An exposed β-strand edge offers backbone hydrogen bonds to any strand that can line up with it, but a binder must also suit the mixture of greasy, polar and charged side chains around it. That was the problem posed by this CI family protein from Enterobacterales. All structures and binding effects described here came from computer prediction, not from experiment.

Target sequence: MKFQGGESAVQRLMQAYGFTMKKQLGDHLGAGTGTISTWVKRDYFPGEAIVKCALETGASLEWLATGENGYDAKSISPGKKNILSVPKKILKKGILEDCGTYFLDLDSIDRTVVDPIYIVKDEISWLFDKKIEQVIDGTWLLKKGDVVEVSDMKILPRDELLIKDIVWPKDDIDILGMLIFTQINET

Starting minibinder, 65 residues: MRRIRRLYHFPDGTVEAILYIYEDGRARLEWRDPRGRPRTRELDAAVVVDEKTGFPSIFIRRKRR

Predicted starting complex, target first:
């Protein structure tokens, strides 16, 4: 692990606090602007300031110290509202019934969706993407014959699938959607 | 207190992160970093019923310092 000081560290501190000027950073840390300038000039690693920033802002200590990603990928909405209208369906007795529109806050998800669909059954709902990139073991929106369900699926040799302890020929199964999130209402 | 949990999934269906949303507008995102260490982030959230459509929407806001 290599710590990165100097200008890049100062910029990461400013970014975490939301400052646009080094004077703001200096004022907040109780350091004059001459001190901040010295950190930059000498490529100094300001360890105390970095620890303080991590504790105050919740920014990743690893990112602050190294410039490399600690986990920050679940950032929820740094700026503009992006709302996508998504078909909403109720899953009842193996049938999907239209139930209007779900409004998806795109800032609340961390990946691109292409053709999303929102499925509700009882106290559970799911967001699926009907754009399937790769079929692997996991939970899927699938159709067995005429019955739609959300189920775990395992891929077996010779073009077979295991679903709820029953082996199915792959050709008998339509894979309708890739799971993005599961949502559970709790009381 | 009533709570909504949203589980974000890796492609293999395992849970990548959990978002907890509470009736008072607080939300908490929980995940694990690449070394397996637990991480959290406090957020604000709203559950808003869109009167034009009648369906609730969930909006997540960045927590202010």
């Amino acid at each position: 692990m290599k710590f990165q000081g100097g200008e890049s560290a100062v910029q990461r501190l400013m970014q975490a606090y939301g400052f646009t000027m080094k004077k703001q950073l200096g004022d907040h840390l109780g350091a004059g602007t001459g001190t901040i300038s010295t950190w930059v000039k000498r490529d100094y690693f300001p360890g105390e300031a970095i620890v303080k920033c991590a504790l105050e802002t919740g920014a990743s200590l690893e990112w602050l110290a190294t410039g490399e990603n600690g986990y920050d990928a679940k950032s929820i909405s740094p700026g503009k509202k992006n709302i996508l209208s998504v078909p909403k369906k109720i899953l009842k007795k193996g049938i999907l019934e239209d139930c209007g529109t779900y409004f998806l806050d795109l800032d609340s998800i961390d990946r691109t969706v292409v053709d999303p669909i929102y499925i509700v059954k009882d106290e559970i709902s799911w967001l699926f993407d009907k754009k399937i990139e790769q079929v692997i073991d996991g939970t899927w929106l699938l159709k067995k014959g005429d019955v739609v369900e959300v189920s775990d699926m395992k891929i077996l040799p010779r073009d077979e699938l295991l679903i709820k302890d029953i082996v199915w020929p792959k050709d008998d199964i339509d894979i309708l959607g890739m799971l993005i999130f599961t949502q559970i209402n709790e009381t | 207190m009533r709570r909504i949990r949203r589980l974000y999934h890796f492609p293999d269906g395992t849970v990548e992160a959990i978002l907890y949303i509470y009736e008072d507008g607080r939300a908490r995102l929980e995940w694990r970093d690449p070394r397996g260490r637990p991480r959290t982030r406090e957020l604000d959230a709203a559950v808003v019923v869109d009167e034009k459509t009648g369906f609730p929407s969930i909006f997540i806001r960045r927590k202010r310092r």

At the outset, the binder's first strand paired with the target's C-terminal strand, from I180 to E186, while its fifth strand lay against target K88, C99, I83 and D105. Each mutant was compared with the parent, the best design up to that point.

## Asparagine at position 2

The predicted outcome of R to N at position 2 was a large loss of binding. Binder R2 had only grazed target E186 and T187, and the mutant could not be placed on the target with confidence. So little contact did not explain the loss.

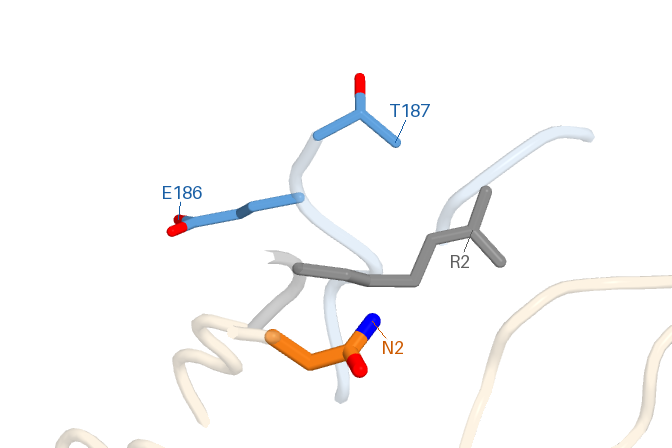
R to N at position 2 near target E186 and T187, with the old side chain gray, the new one orange and target residues blue. The close-ups each come from a single predicted structure, whose polar contacts are dashed; a bond that most other predictions lack is treated as absent in the text.

## Tyrosines at positions 43 and 55

L to Y at position 43 with F to Y at position 55 left predicted binding about the same. Position 43 made no steady contact either way. Binder F55 had rested on target K88 and C99; in a shifted pose, Y55 lay against V120, D122 and E123 and hydrogen-bonded to the D122 backbone. The parent was kept.

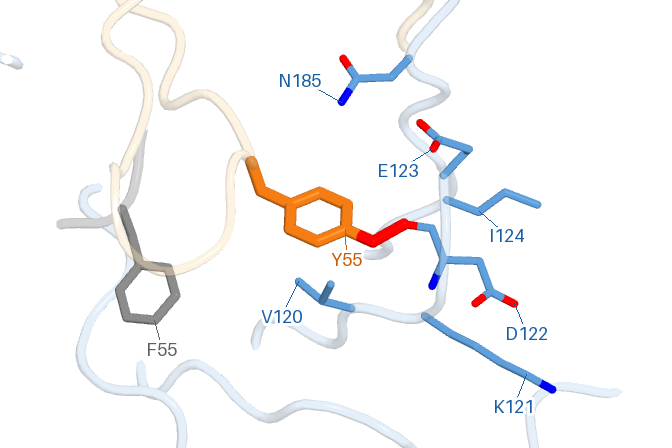
F to Y at position 55, with target V120 through I124 and N185.

## Proline at position 23

Following E to P at position 23, the binder was predicted to bind more strongly, and this mutant became the parent. Neither loop residue touched the target steadily, so the effect was probably indirect, perhaps a stiffer loop. The pose shifted: binder R3 gained hydrogen bonds to target T187 and binder I4 met N185, while contacts with target S108 were lost.

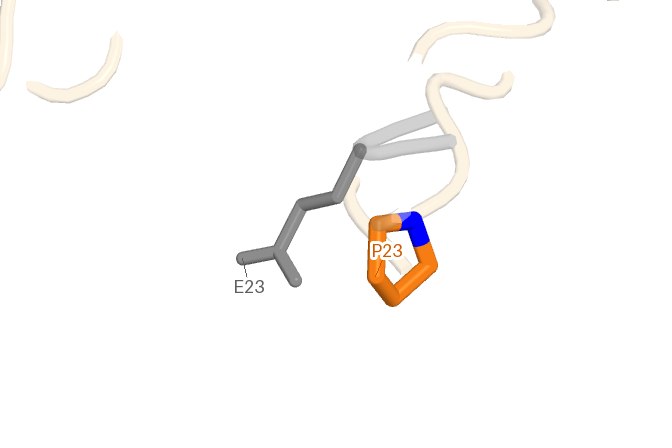
E to P at position 23, with no target residue close enough to draw.

## Tryptophan at position 59

For F to W at position 59, modelled binding deteriorated sharply. Binder F59 had contacted target I83 and F103, whereas W59 kept only F103. The larger ring may have fitted this hydrophobic patch poorly, and the shifted pose also lost the new backbone pairing with target T187.

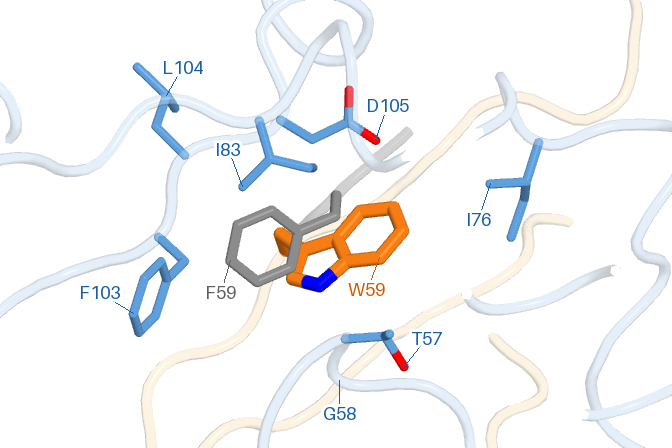
F to W at position 59, with target I76, I83 and F103.

## Isoleucine at 6, glutamate at 52

The predicted affinity with R to I at position 6 and K to E at position 52 exceeded the parent's, and both were carried forward. Binder I6 still leaned on target Q183, giving up arginine's hydrogen bond to it and the contact with F181. Binder E52 brushed target C99, where lysine had made no steady contact. Isoleucine favors strands, but neither substitution could be credited alone.

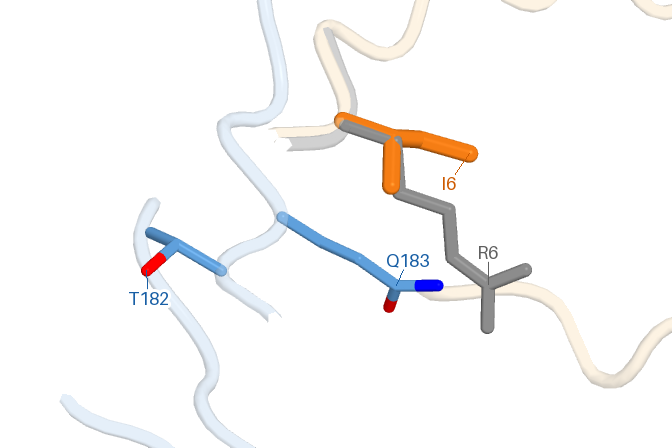
R to I at position 6, with target T182 and Q183.

## Glutamate at position 56

Against the new parent, P to E at position 56 came out as a large predicted loss. Proline had lightly touched target Y102 and Q183; glutamate only skimmed N185. The pose moved, breaking the salt bridge from binder D50 to target K88. Proline's rigidity may have helped position this stretch.

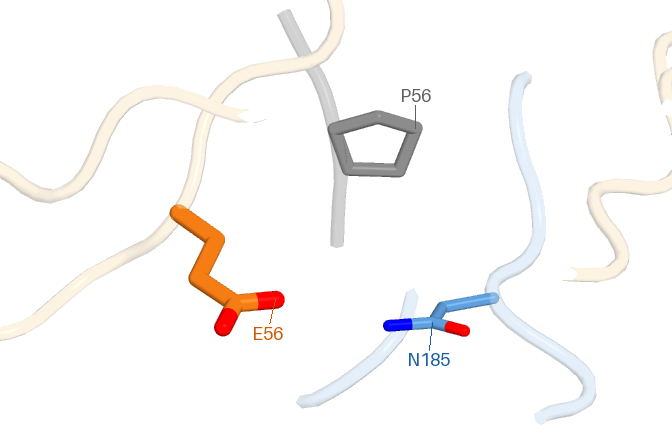
P to E at position 56, with target N185.

## Isoleucine at position 2

R to I at position 2 was predicted to make binding much weaker. Binder R2 by now rested on target T187, which isoleucine hardly reached, and binder I60 lost its hydrogen bond to target D105. With asparagine also disfavored, arginine's length or charge seemed useful near the target's acidic end.

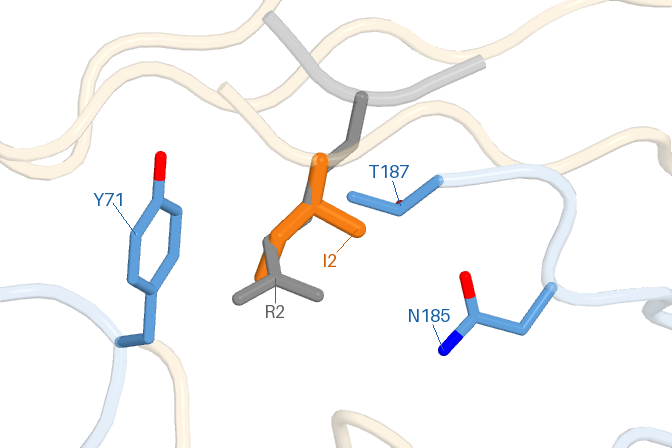
R to I at position 2, with target Y71, N185 and T187.

## Tyrosine at 9, histidine at 10

After H to Y at position 9 and F to H at position 10, the binder bound far more weakly in the model. Binder Y9 preserved histidine's hydrogen bonds to target R111, I180 and T182. Binder H10 barely met target R111, whereas phenylalanine had covered both D110 and R111. That lost packing may have mattered, but the substitutions were not separated.

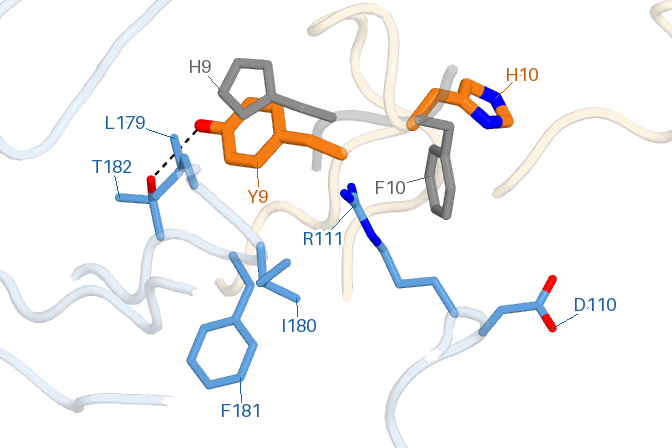
H to Y at position 9 and F to H at position 10, with target D110, R111 and L179 through T182.

## Histidine at position 4

With I to H at position 4, predicted binding fell steeply. Binder I4 had lain across target Q183 and N185. Histidine hydrogen-bonded to N185 but left Q183, and neighboring binder R3 lost its backbone pairing with target E186 and T187. One new polar bond apparently could not replace a strand-favoring side chain.

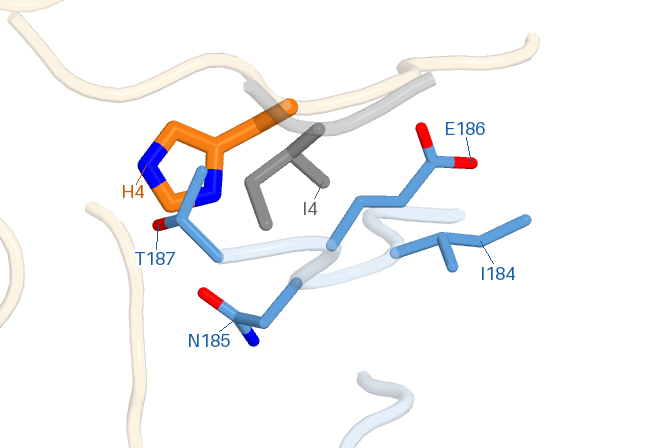
I to H at position 4, with target I184 through T187.

## Histidine at position 8

The computed affinity with Y to H at position 8 roughly equalled the parent's. Tyrosine had only brushed target S108, I180 and F181. Histidine settled against F181, but binder I6 and I58 lost contacts with target Q183 and S108, respectively. Either ring seemed acceptable, and tyrosine stayed.

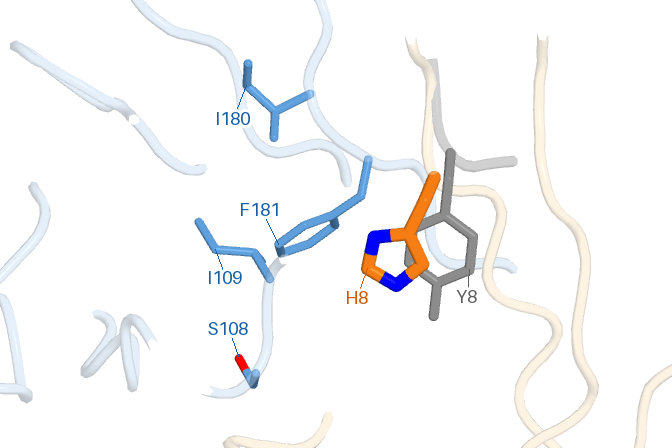
Y to H at position 8, with target S108, I109, I180 and F181.

## Methionine at 7, leucine at 62

The predicted result of L to M at position 7 with R to L at position 62 was a gain, making this the parent. Binder M7 kept the backbone pairing and packing with target T182 and also reached hydrophobic I184. Binder L62 traded arginine's salt bridge with target D107 for packing on D105, D107 and S108 and a backbone hydrogen bond to D105. The shifted pose brought binder P23 against target Q15 and A16. Either substitution could have contributed.

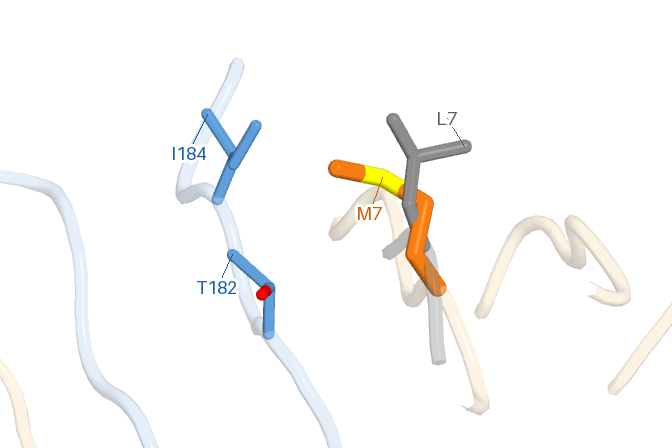
L to M at position 7, with target T182 and I184.

## Tyrosine at 56, serine at 64

On this prediction, P to Y at position 56 with R to S at position 64 weakened binding greatly. Tyrosine contacted target E123 and N185, as proline now did. Binder R64 had formed salt bridges with target D105 and D107, while serine merely grazed K80. Losing the charge was a plausible cause, though so was losing proline.

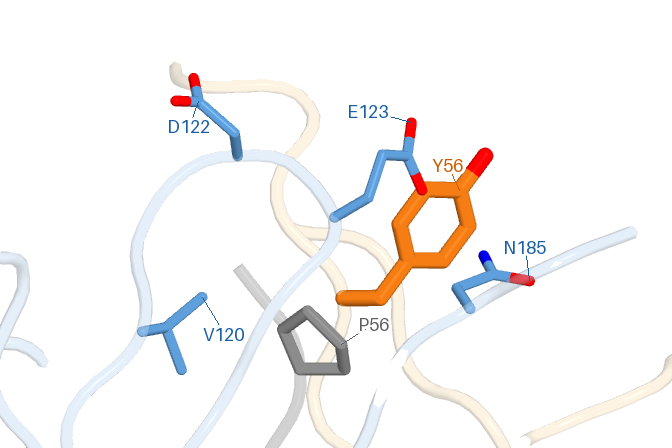
P to Y at position 56, with target V120, D122, E123 and N185.

## Tyrosine at position 3

Following R to Y at position 3, the binder was expected to bind much more weakly. Binder R3 had paired with the backbone of target E186 and T187 and formed a salt bridge with E186. Tyrosine stayed paired with E186 and lay against it, but lost both the salt bridge and T187, suggesting that packing could not replace charge here.

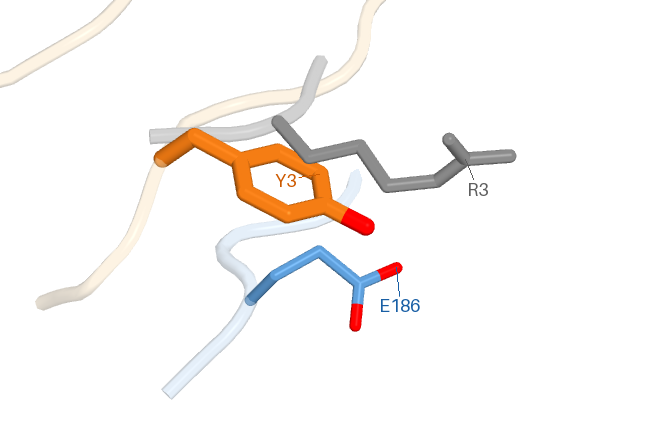
R to Y at position 3, with target E186.

## Arginine at position 7

For R in place of M at position 7, predicted binding declined. The backbone pairing with target T182 survived, but methionine's packing on T182 and I184 vanished, as did binder P23's contacts with target Q15 and A16. A charged side chain probably suited this largely nonpolar spot poorly.

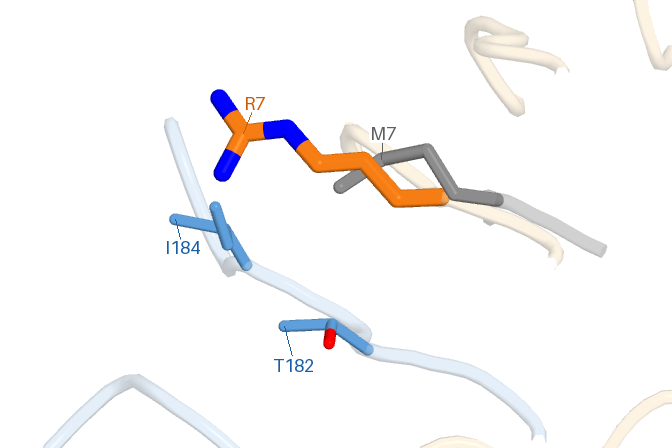
M to R at position 7, with target T182 and I184.

## Asparagine at 4, tyrosine at 60

The predicted affinity with I to N at position 4 and I to Y at position 60 trailed the parent's by far. Binder I4 had contacted target Q183 and N185, while I60 skimmed Y102, D105, S108 and Q183. The mutant had no reliable pose. The loss echoed histidine at position 4, but position 60 may have shared the blame.

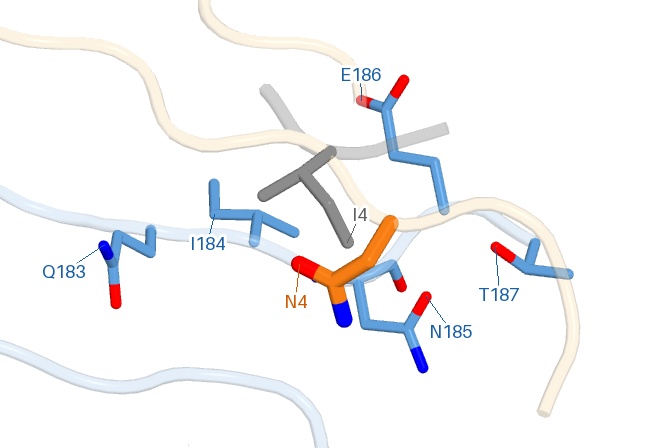
I to N at position 4, with target Q183 through T187.

## Glutamine at position 55

F to Q at position 55 gave a large computed loss. Binder F55 had spread over target I90, V120, K121 and D122. Glutamine kept I90 and V120 and hydrogen-bonded to the D122 backbone. Tyrosine had made that bond in an earlier, neutral double mutant, so the missing aromatic ring was the likelier problem.

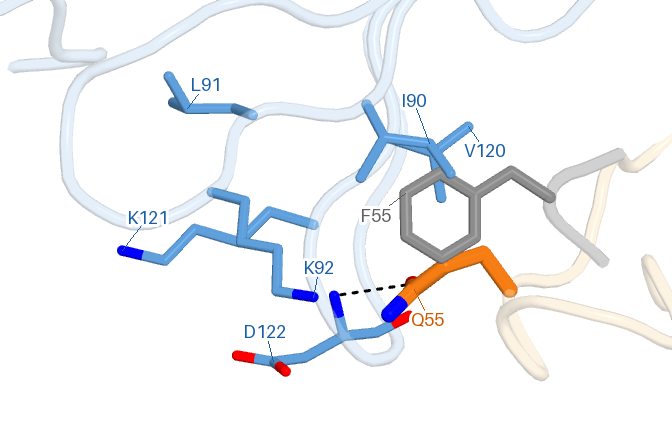
F to Q at position 55, with target I90, V120, K121 and D122.

## Alanine at 3, serine at 5

R to A at position 3 with R to S at position 5 was predicted to make binding far weaker. The small residues kept backbone pairing with target E186 and I184, respectively, but both salt bridges to E186 disappeared, along with the bonds to T187. As with tyrosine at position 3, this pointed to a need for positive charge.

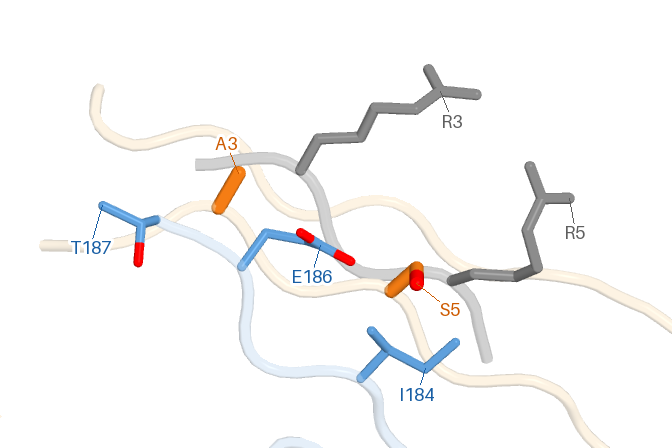
R to A at position 3 and R to S at position 5, with target I184, E186 and T187.

## What the target favored

The best design carried five substitutions: E to P at position 23, R to I at 6, K to E at 52, L to M at 7 and R to L at 62. It was predicted to bind far better than the start, with a confidently modelled interface.

Final sequence: MRRIRIMYHFPDGTVEAILYIYPDGRARLEWRDPRGRPRTRELDAAVVVDEETGFPSIFIRLKRR

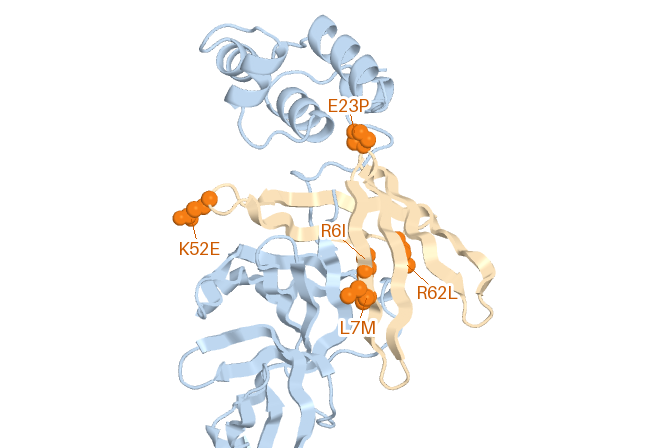
The final complex, with the target pale blue, the binder pale orange and the changed side chains as orange spheres.

The predictions favored a binder strand, positions 3 to 9, paired along target I180 to T187. It did best with arginines at 2, 3 and 5 near target E186 and T187, isoleucine at 4 across Q183 and N185, and a nonpolar chain at 7 against T182 and I184. Position 8 accepted tyrosine or histidine.

Elsewhere, they favored an aromatic ring at binder position 55 over target I90 and V120, phenylalanine at 59 against F103, and proline at 23 and 56. With less certainty, since these were changed only in pairs, they favored phenylalanine at 10, leucine at 62 and arginine at 64, the last two beside target D105 and D107. The changes to avoid were removing arginines near the target's acidic end, enlarging the ring at 59, and trading packing at 4, 7 or 55 for polar side chains, even ones that added a hydrogen bond.